The target is mite group 2 allergen Gly d 2.02 from Glycyphagus domesticus.

Target sequence: GKMKFKDCGKGEVTELDITDCSGDFCVIHRGKPLTLEAKFAANQDTTKATIKVLAKVAGTPIQVPGLETDGCKFVKCPIKKGDPIDFKYTTTVPAILPKVKAEVTAELVGDHGVLACGRFGRQVE

Starting antibody Fv, each chain numbered sequentially: VH: QVQLVQSGAEVKKPGASVKVSCKASGYTDGGVTFNWVRQAPRQGLEWMGMIIINFGYTRYAQKFKDRVTMTRDTSTSTVYMELSSLRSEDTAVYYCARTVLPRDRDPIREYWGQGTLVTVSS VL: DIVMTQTPLSLSVTPGQPASISCRSSESLEEHDGRNELYWYLHKPGQPPQLLIYLASNRYSGVPDRFSGSGSGTDFTLKISRVEAEDVGVYYCMQEYEAPFTFGGGTKVEIK

Predicted starting complex, target first:
């Protein structure tokens, strides 16, 4: 469902939707599938789109291991400035994650910088 | 009840290394970090670094970055802090502390070891 | 690194009177969900530090209700409504918003 999030880009993301979640926090379950959908207009021409997912654990941003980083598997590359993007990212929640409340930063990065960025809270179970 | 038991006091010469252990007993696996904090005589508390147990990821204060190594042994629920190239100003009581990061509705739980005096003298 | 500044450096308090300690951080400690990663400790000689207040305003288990924490962003306060002899020691604020974690310089509380 629709998630509250904080912008960490320049306002590109207009909507964030995460499977079986809504509001301020989302409970996710280790080993289970999760789909994140973000809608934005492309702010640059880019040949690539790199997915970065950072979980803030104990004041430390940690790149979540085992996640696909090639965004061009989920959106058609190359991307042209102005293209409407409906980015749907499906993954399995890594089992190594601690069962804690963490702030997650999800970012998509192109040739010329951040394409989209959002921060939201989640509880791992 | 969780207890953190640290290794005993040590006397070292300048230039040596010390390795302090911190063993958790009664621990159930639900968190998360071990922190190391020291206090030198007549000084305040000083955070040295931490290890995030699930990932083995370490973060160190800049002051200690080149001289400290923190490691874990998950099979024994023990963490270690090794400080090399010891100087007289490293004389301090060294504490380990374990923090379970809060869930939305769970209170924080924090446990401290008894402290380990390390004396560095020529 | 986030610098934590405590005031005053020391307090001498008549038993039963209130005490107030200020902590200011060089950067906001507020997470995006509104939690402030600010912690208050009491450290007595010969003992490990004792957690008093977590997330700026929550009393840790077993801490008497005469202790209260308040504040957000960069400005935080610890109050003791009636100081008792057992409250003597050095009080520290500490941030866990961003590693490296940092302590304030400490505030020594003594009984007159």

All structures and binding effects described here are computed predictions, not laboratory measurements.

## Mutant 1

Q: Heavy-chain Met50 touches target Ala58, heavy-chain Phe55 covers a hydrophobic target patch including Ile62 and Pro98, and heavy-chain Arg103 pairs with target Glu125. Is predicted binding lower or higher after swapping methionine 50 to tryptophan, phenylalanine 55 to methionine and arginine 103 to threonine?

A: Essentially the same, so the parent stays. The pose changes, bringing Trp50 to target Pro61 and Met55 to target Lys52, Leu54 and Gln63, which may offset the lost contacts.

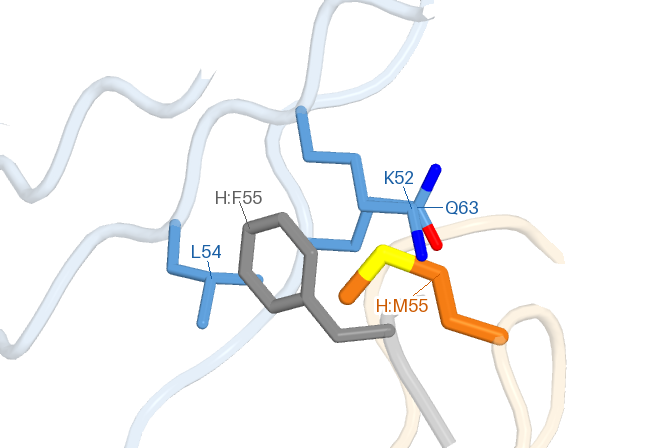
Heavy-chain phenylalanine 55 (gray, overlaid on the new pose) to methionine (orange), with target Lys52, Leu54 and Gln63 (blue). Throughout, dashed lines are the polar contacts of just the one model drawn; the text follows the consensus of the predictions, so the two can differ.

## Mutant 2

Q: Light-chain Glu31, His32 and Ala99 respectively contact target Lys56, Lys6 with Glu103, and Gly59. Is swapping glutamate 31 to arginine, histidine 32 to lysine and alanine 99 to leucine likely to harm binding?

A: Yes, severe harm is predicted, and the parent stays. No reliable pose emerges; the added positive charge may repel the target's lysines.

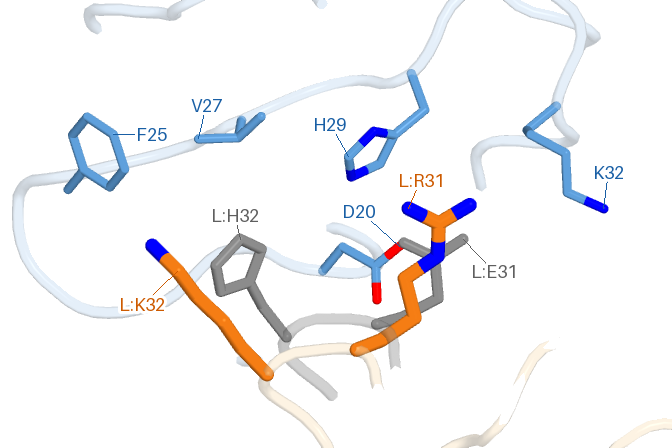
Light-chain histidine 32 to lysine and glutamate 31 to arginine, parent overlaid on the new pose, with target Asp20, Phe25 and His29.

## Mutant 3

Q: Heavy-chain Met50 rests against target Ala58. What is the expected effect of methionine 50 to leucine alone?

A: Binding is expected to diminish, so the parent stays. Leucine only grazes target Ala58 and Thr60, and light-chain Asp33 loses its salt bridge to target Lys101. Methionine's longer, flexible side chain probably reaches better.

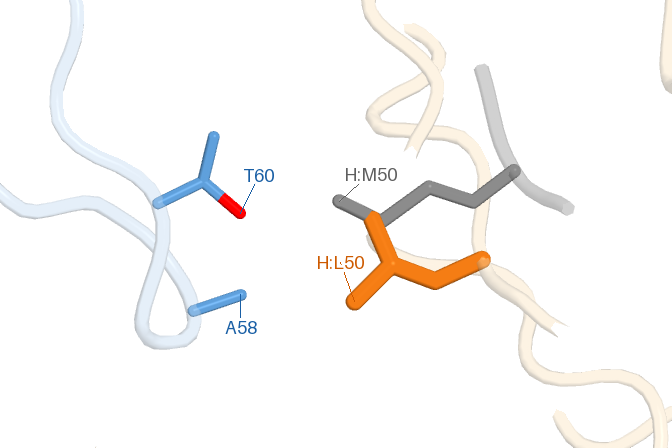
Heavy-chain methionine 50 to leucine, with target Ala58 and Thr60.

## Mutant 4

Q: Heavy-chain Met50 meets target Ala58, heavy-chain Arg103 meets target Gln123 and Glu125, and light-chain Glu98 grazes target Gly59. Is predicted binding lower or higher after methionine 50 to isoleucine, arginine 103 to tryptophan and glutamate 98 to arginine?

A: Lower, and the parent stays. Trp103 packs broadly but cannot keep the salt bridge to target Glu125, while Ile50 hardly reaches the target. Either loss could contribute.

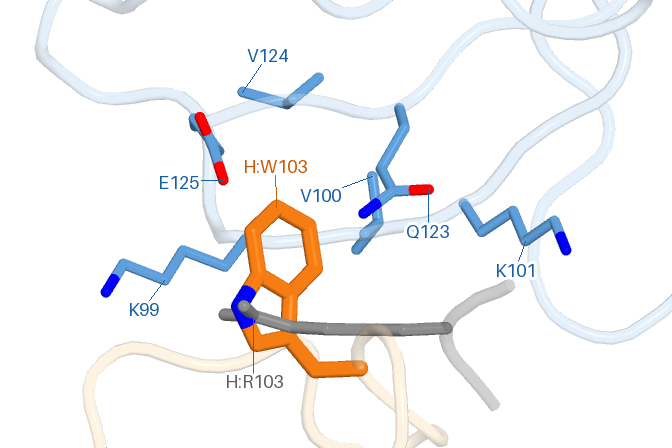
Heavy-chain arginine 103 to tryptophan, with target Lys99, Val100, Gln123 and Glu125.

## Mutant 5

Q: Heavy-chain Phe55 covers the hydrophobic patch, while heavy-chain Asp104 and light-chain Glu31 pair with target Lys101 and Lys56. Is swapping phenylalanine 55 to isoleucine, aspartate 104 to glutamine and glutamate 31 to tyrosine likely to be harmful?

A: Yes, predicted binding falls sharply, and the parent stays. The pose is uncertain, but removing two lysine partners and an aromatic contact is a plausible cause.

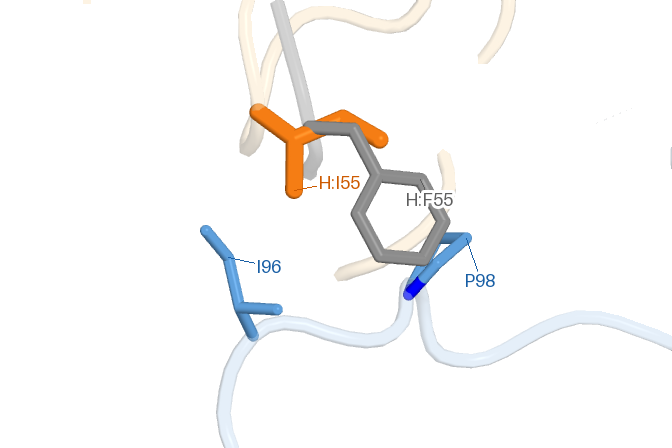
Heavy-chain phenylalanine 55 to isoleucine, parent overlaid on the new pose, with target Ile96 and Pro98.

## Mutant 6

Q: Heavy-chain Asn54 touches target Pro98; heavy-chain Pro102 and light-chain Arg35 lie near target Lys101. What should we expect from asparagine 54 to methionine, proline 102 to glutamine and arginine 35 to tyrosine?

A: Weaker predicted binding, so the parent stays. Gln102 gains a backbone hydrogen bond to target Lys101 and a like-charge pairing disappears, while some packing is lost elsewhere. These contacts do not clearly explain the decline.

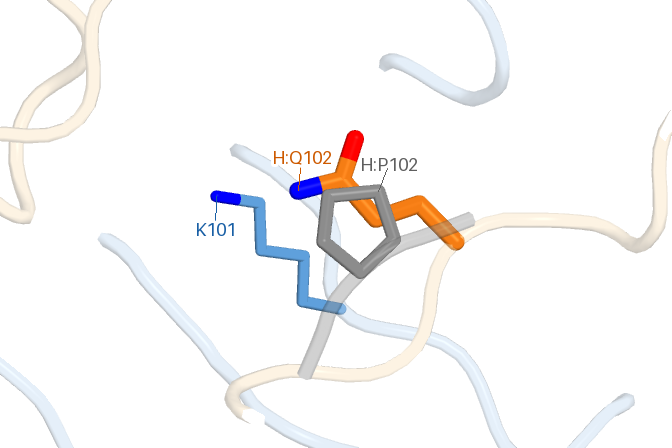
Heavy-chain proline 102 to glutamine, with target Lys101.

## Mutant 7

Q: Light-chain His32 packs against target Lys6 and Glu103, with backbone hydrogen bonds to both. Is predicted binding lower or higher after histidine 32 to leucine?

A: Higher, and this mutant becomes the parent. Leu32 loses the hydrogen bonds but extends its packing to target Arg119. An aliphatic group probably suits the hydrocarbon stems of these charged residues.

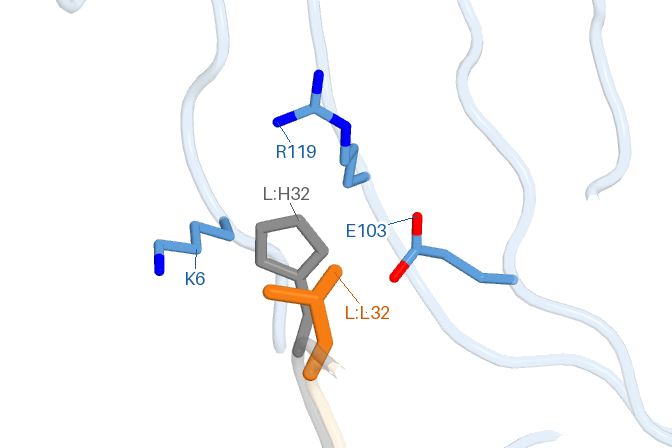
Light-chain histidine 32 to leucine, with target Lys6, Glu103 and Arg119.

## Mutant 8

Q: Heavy-chain Pro102 grazes target Val100 and Lys101, heavy-chain Arg103 pairs with target Glu125, and light-chain Phe101 touches target Ala58. Are proline 102 to glutamate, arginine 103 to alanine and phenylalanine 101 to valine likely to hurt?

A: Yes, modelled binding weakens, and the parent stays. Glu102 finds no steady partner, Ala103 cannot form the salt bridge, and Val101 scarcely reaches target Ala58. The shortened side chains may be responsible.

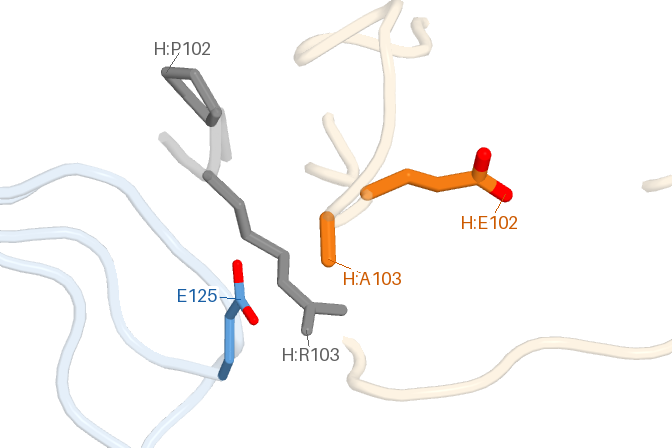
Heavy-chain arginine 103 to alanine and proline 102 to glutamate, parent overlaid on the new pose, with target Glu125.

## Mutant 9

Q: Heavy-chain Gly31 only brushes target Pro98, Lys99 and Val100. What is the expected effect of glycine 31 to alanine?

A: It is expected to enhance binding, and this becomes the parent. Ala31 packs against target Pro98 and Val100 and bonds backbone to backbone with target Lys99. Its methyl group probably fills a small gap and steadies the loop.

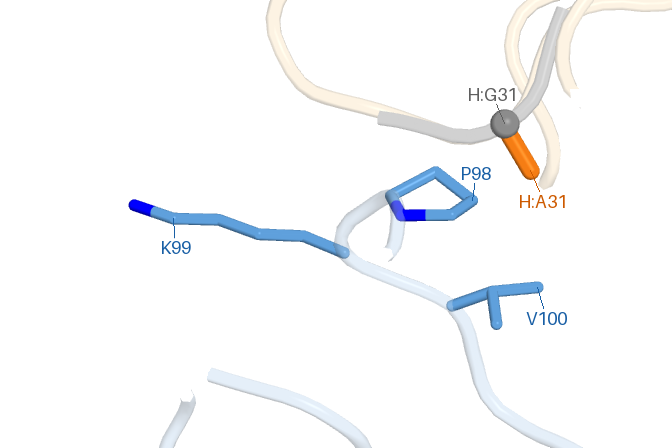
Heavy-chain glycine 31 to alanine, with target Pro98, Lys99 and Val100.

## Mutant 10

Q: Heavy-chain Met50 and Leu101 touch target Ala58; light-chain Leu32 touches target Lys6, Glu103, Arg119 and Phe120. Is predicted binding lower or higher after methionine 50 to valine, leucine 101 to methionine and leucine 32 to tyrosine?

A: Much lower, so the parent stays. Tyr32 shifts toward target Phe25, both heavy-chain positions release target Ala58, and heavy-chain Asp29 loses target Lys99. These losses probably add up.

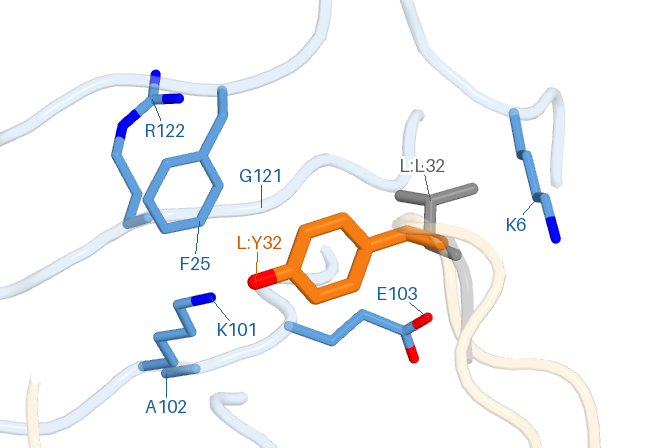
Light-chain leucine 32 to tyrosine, with target Phe25, Glu103 and Gly121.

## Mutant 11

Q: Heavy-chain Ala31 lies against target residues 98–100, while light-chain Tyr97 and Phe101 contact target Lys56 and Ala58. Are alanine 31 to valine, tyrosine 97 to aspartate and phenylalanine 101 to tyrosine likely to harm binding?

A: Yes, a large loss is predicted, and the parent stays. Asp97 gains a salt bridge and Tyr101 a hydrogen bond, but heavy-chain Val31 and Asp29 lose their bonds to target Lys99. Valine may be too bulky here.

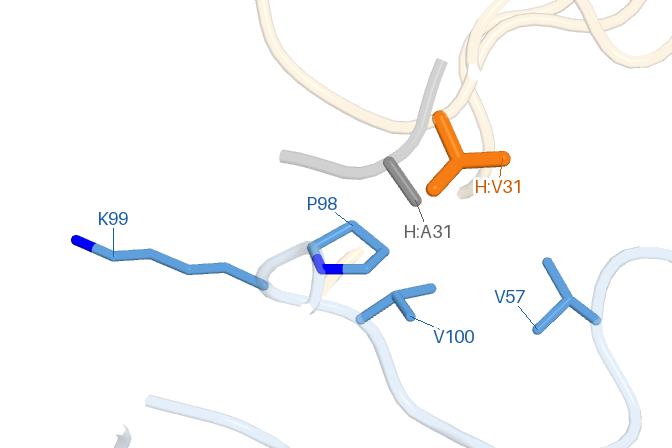
Heavy-chain alanine 31 to valine, with target Val57, Pro98, Lys99 and Val100.

## Mutant 12

Q: Light-chain Glu96 skims target Ala58 and Gly59. What should we expect from glutamate 96 to leucine?

A: Essentially no predicted effect, so the parent stays. Leucine only brushes target Gly59, suggesting that this position contributes little.

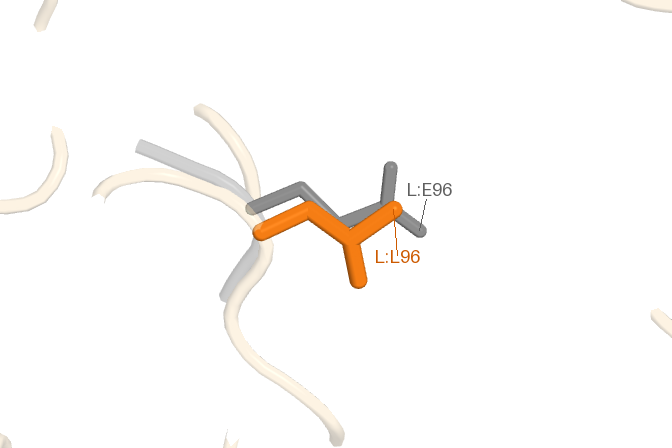
Light-chain glutamate 96 to leucine, with no target residue close enough to show.

## Mutant 13

Q: Heavy-chain Phe55, Tyr57 and Asp104 respectively contact the target's hydrophobic patch, Thr60 and Lys101. Is predicted binding lower or higher after phenylalanine 55 to glutamate, tyrosine 57 to methionine and aspartate 104 to serine?

A: Far lower, and the parent stays. Glu55 pairs with target Arg30 and Met57 reaches target Ile62, but heavy-chain positions 29 and 104 lose their salt bridges to target lysines. Placing charge on the hydrophobic patch may also be costly.

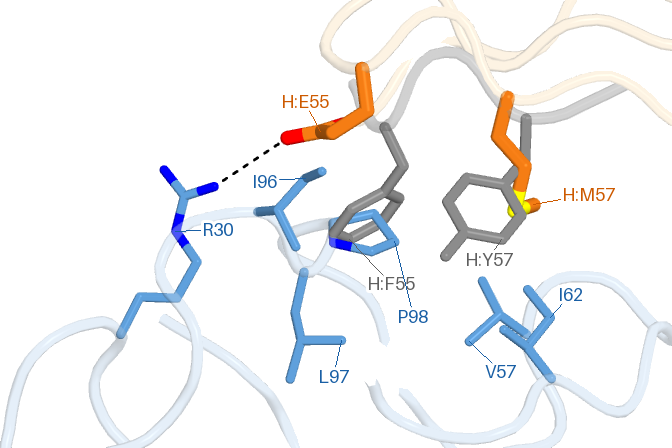
Heavy-chain phenylalanine 55 to glutamate and tyrosine 57 to methionine, parent overlaid on the new pose, with target Arg30, Ile62 and Pro98.

## Mutant 14

Q: Light-chain Leu32 sits among target Lys6, Glu103, Arg119 and Phe120. Is leucine 32 to valine likely to be harmful?

A: No, it is predicted to be neutral, and the parent stays. Valine keeps most of that packing and trades target Lys6 for Phe5, so either aliphatic residue seems to fit.

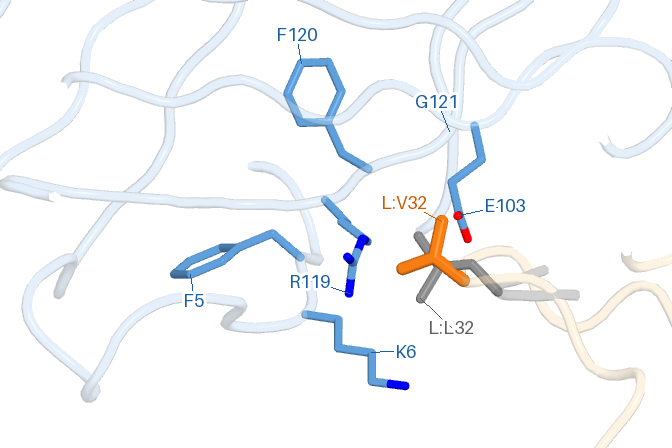
Light-chain leucine 32 to valine, with target Phe5, Glu103, Arg119 and Phe120.

## Mutant 15

Q: Heavy-chain Gly30 grazes target Pro98 and Lys99, heavy-chain Thr33 grazes target Ala58, and light-chain Arg35 touches target Lys101. What is the expected effect of glycine 30 to leucine, threonine 33 to leucine and arginine 35 to tyrosine?

A: Binding is expected to diminish greatly, so the parent stays. Leu30 reaches target Lys99 and Leu33 target Ala58, which heavy-chain Met50 and Ile52 no longer pack against. The added bulk may displace them.

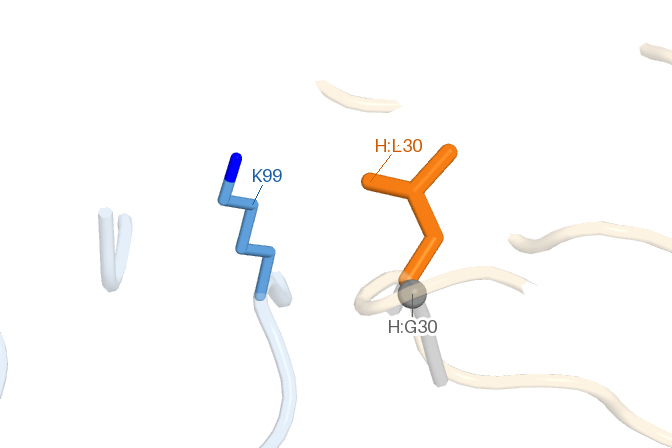
Heavy-chain glycine 30 to leucine, with target Lys99.

## Mutant 16

Q: Light-chain Tyr97 hydrogen-bonds through its backbone to target Lys56. Is predicted binding lower or higher after tyrosine 97 to tryptophan?

A: Neither, and the parent stays. The bond survives, presumably because it needs no particular side chain. Heavy-chain Asp104 loses its salt bridge to target Lys101 without evident cost.

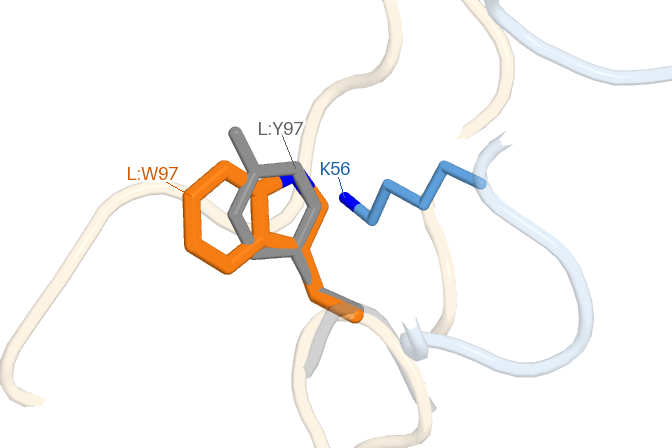
Light-chain tyrosine 97 to tryptophan, with target Lys56.

## Mutant 17

Q: Heavy-chain Tyr57 touches target Thr60, heavy-chain Arg103 contacts target Lys99, Val100, Gln123 and Glu125, and light-chain Phe101 touches target Ala58. Are tyrosine 57 to valine, arginine 103 to threonine and phenylalanine 101 to tyrosine likely to hurt?

A: No, they are predicted to help, and this becomes the parent. Val57 packs against target Ile62, Thr103 retains target Val100 and Gln123, and Tyr101 adds a hydrogen bond to the backbone of target Ala58. Heavy-chain Asp29 also pairs with target Arg30. Any of these may contribute, so no single swap earns the credit.

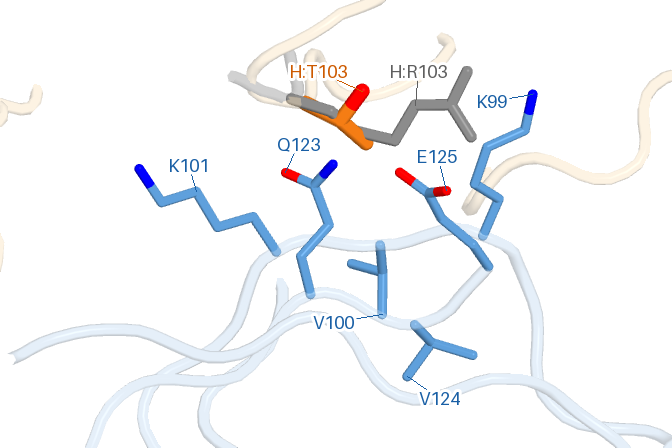
Heavy-chain arginine 103 to threonine, with target Val100, Gln123 and Glu125.

## Mutant 18

Q: Light-chain Glu96 still skims target Ala58 and Gly59. What should we expect from glutamate 96 to serine?

A: No appreciable change in predicted binding, so the parent stays. Serine makes the same faint contacts, again suggesting a tolerant position.

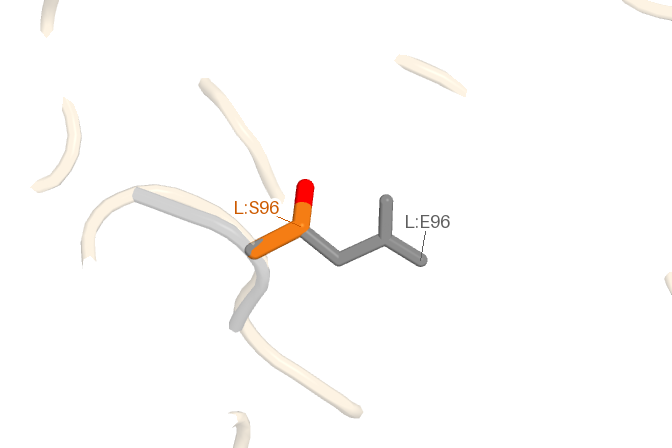
Light-chain glutamate 96 to serine, with no target residue close enough to show.

## What the predictions favor

Mutant 17 is the best overall, with far better predicted binding than the start. It carries heavy-chain Ala31, Val57 and Thr103, and light-chain Leu32 and Tyr101.

Final sequence: VH: QVQLVQSGAEVKKPGASVKVSCKASGYTDGAVTFNWVRQAPRQGLEWMGMIIINFGVTRYAQKFKDRVTMTRDTSTSTVYMELSSLRSEDTAVYYCARTVLPTDRDPIREYWGQGTLVTVSS VL: DIVMTQTPLSLSVTPGQPASISCRSSESLEELDGRNELYWYLHKPGQPPQLLIYLASNRYSGVPDRFSGSGSGTDFTLKISRVEAEDVGVYYCMQEYEAPYTFGGGTKVEIK

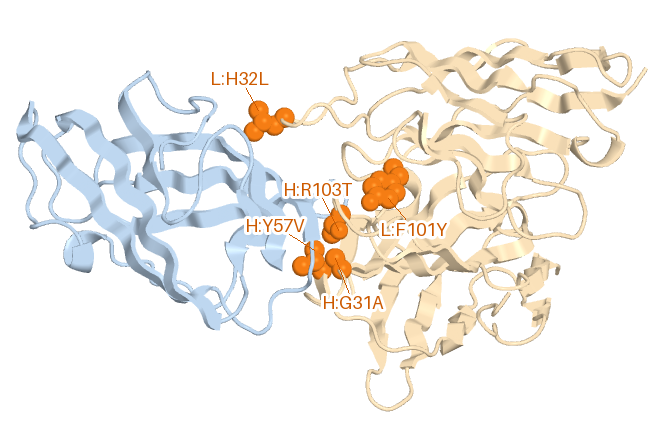
The final complex, with the target pale blue, the binder pale orange and side chains that differ from the start as orange spheres.

The predictions favor snug hydrophobic packing edged with acidic residues. Single swaps support alanine at heavy-chain 31 against target Pro98 and Val100, leucine or valine at light-chain 32 beside target Glu103 and Arg119, and methionine over leucine at heavy-chain 50 against target Ala58. Heavy-chain Val57 and Thr103 with light-chain Tyr101 are supported only as a set.

In the modelled interface, heavy-chain Ile52 and Phe55 cover the target's Val57, Ile62 and Pro98. Heavy-chain Asp29, Asp104 and Asp106 and light-chain Glu31 and Asp33 pair with the target's Arg30, Lys56, Lys99 and Lys101. Light-chain positions 96 and 97 tolerate the single swaps tried.

Less certainly, because the swaps come in groups, the predictions argue against bulky residues at heavy-chain 30, 31 and 33, negative charge at heavy-chain 55, positive charge at light-chain 31 and 32, and removing several partners of the target's lysines at once.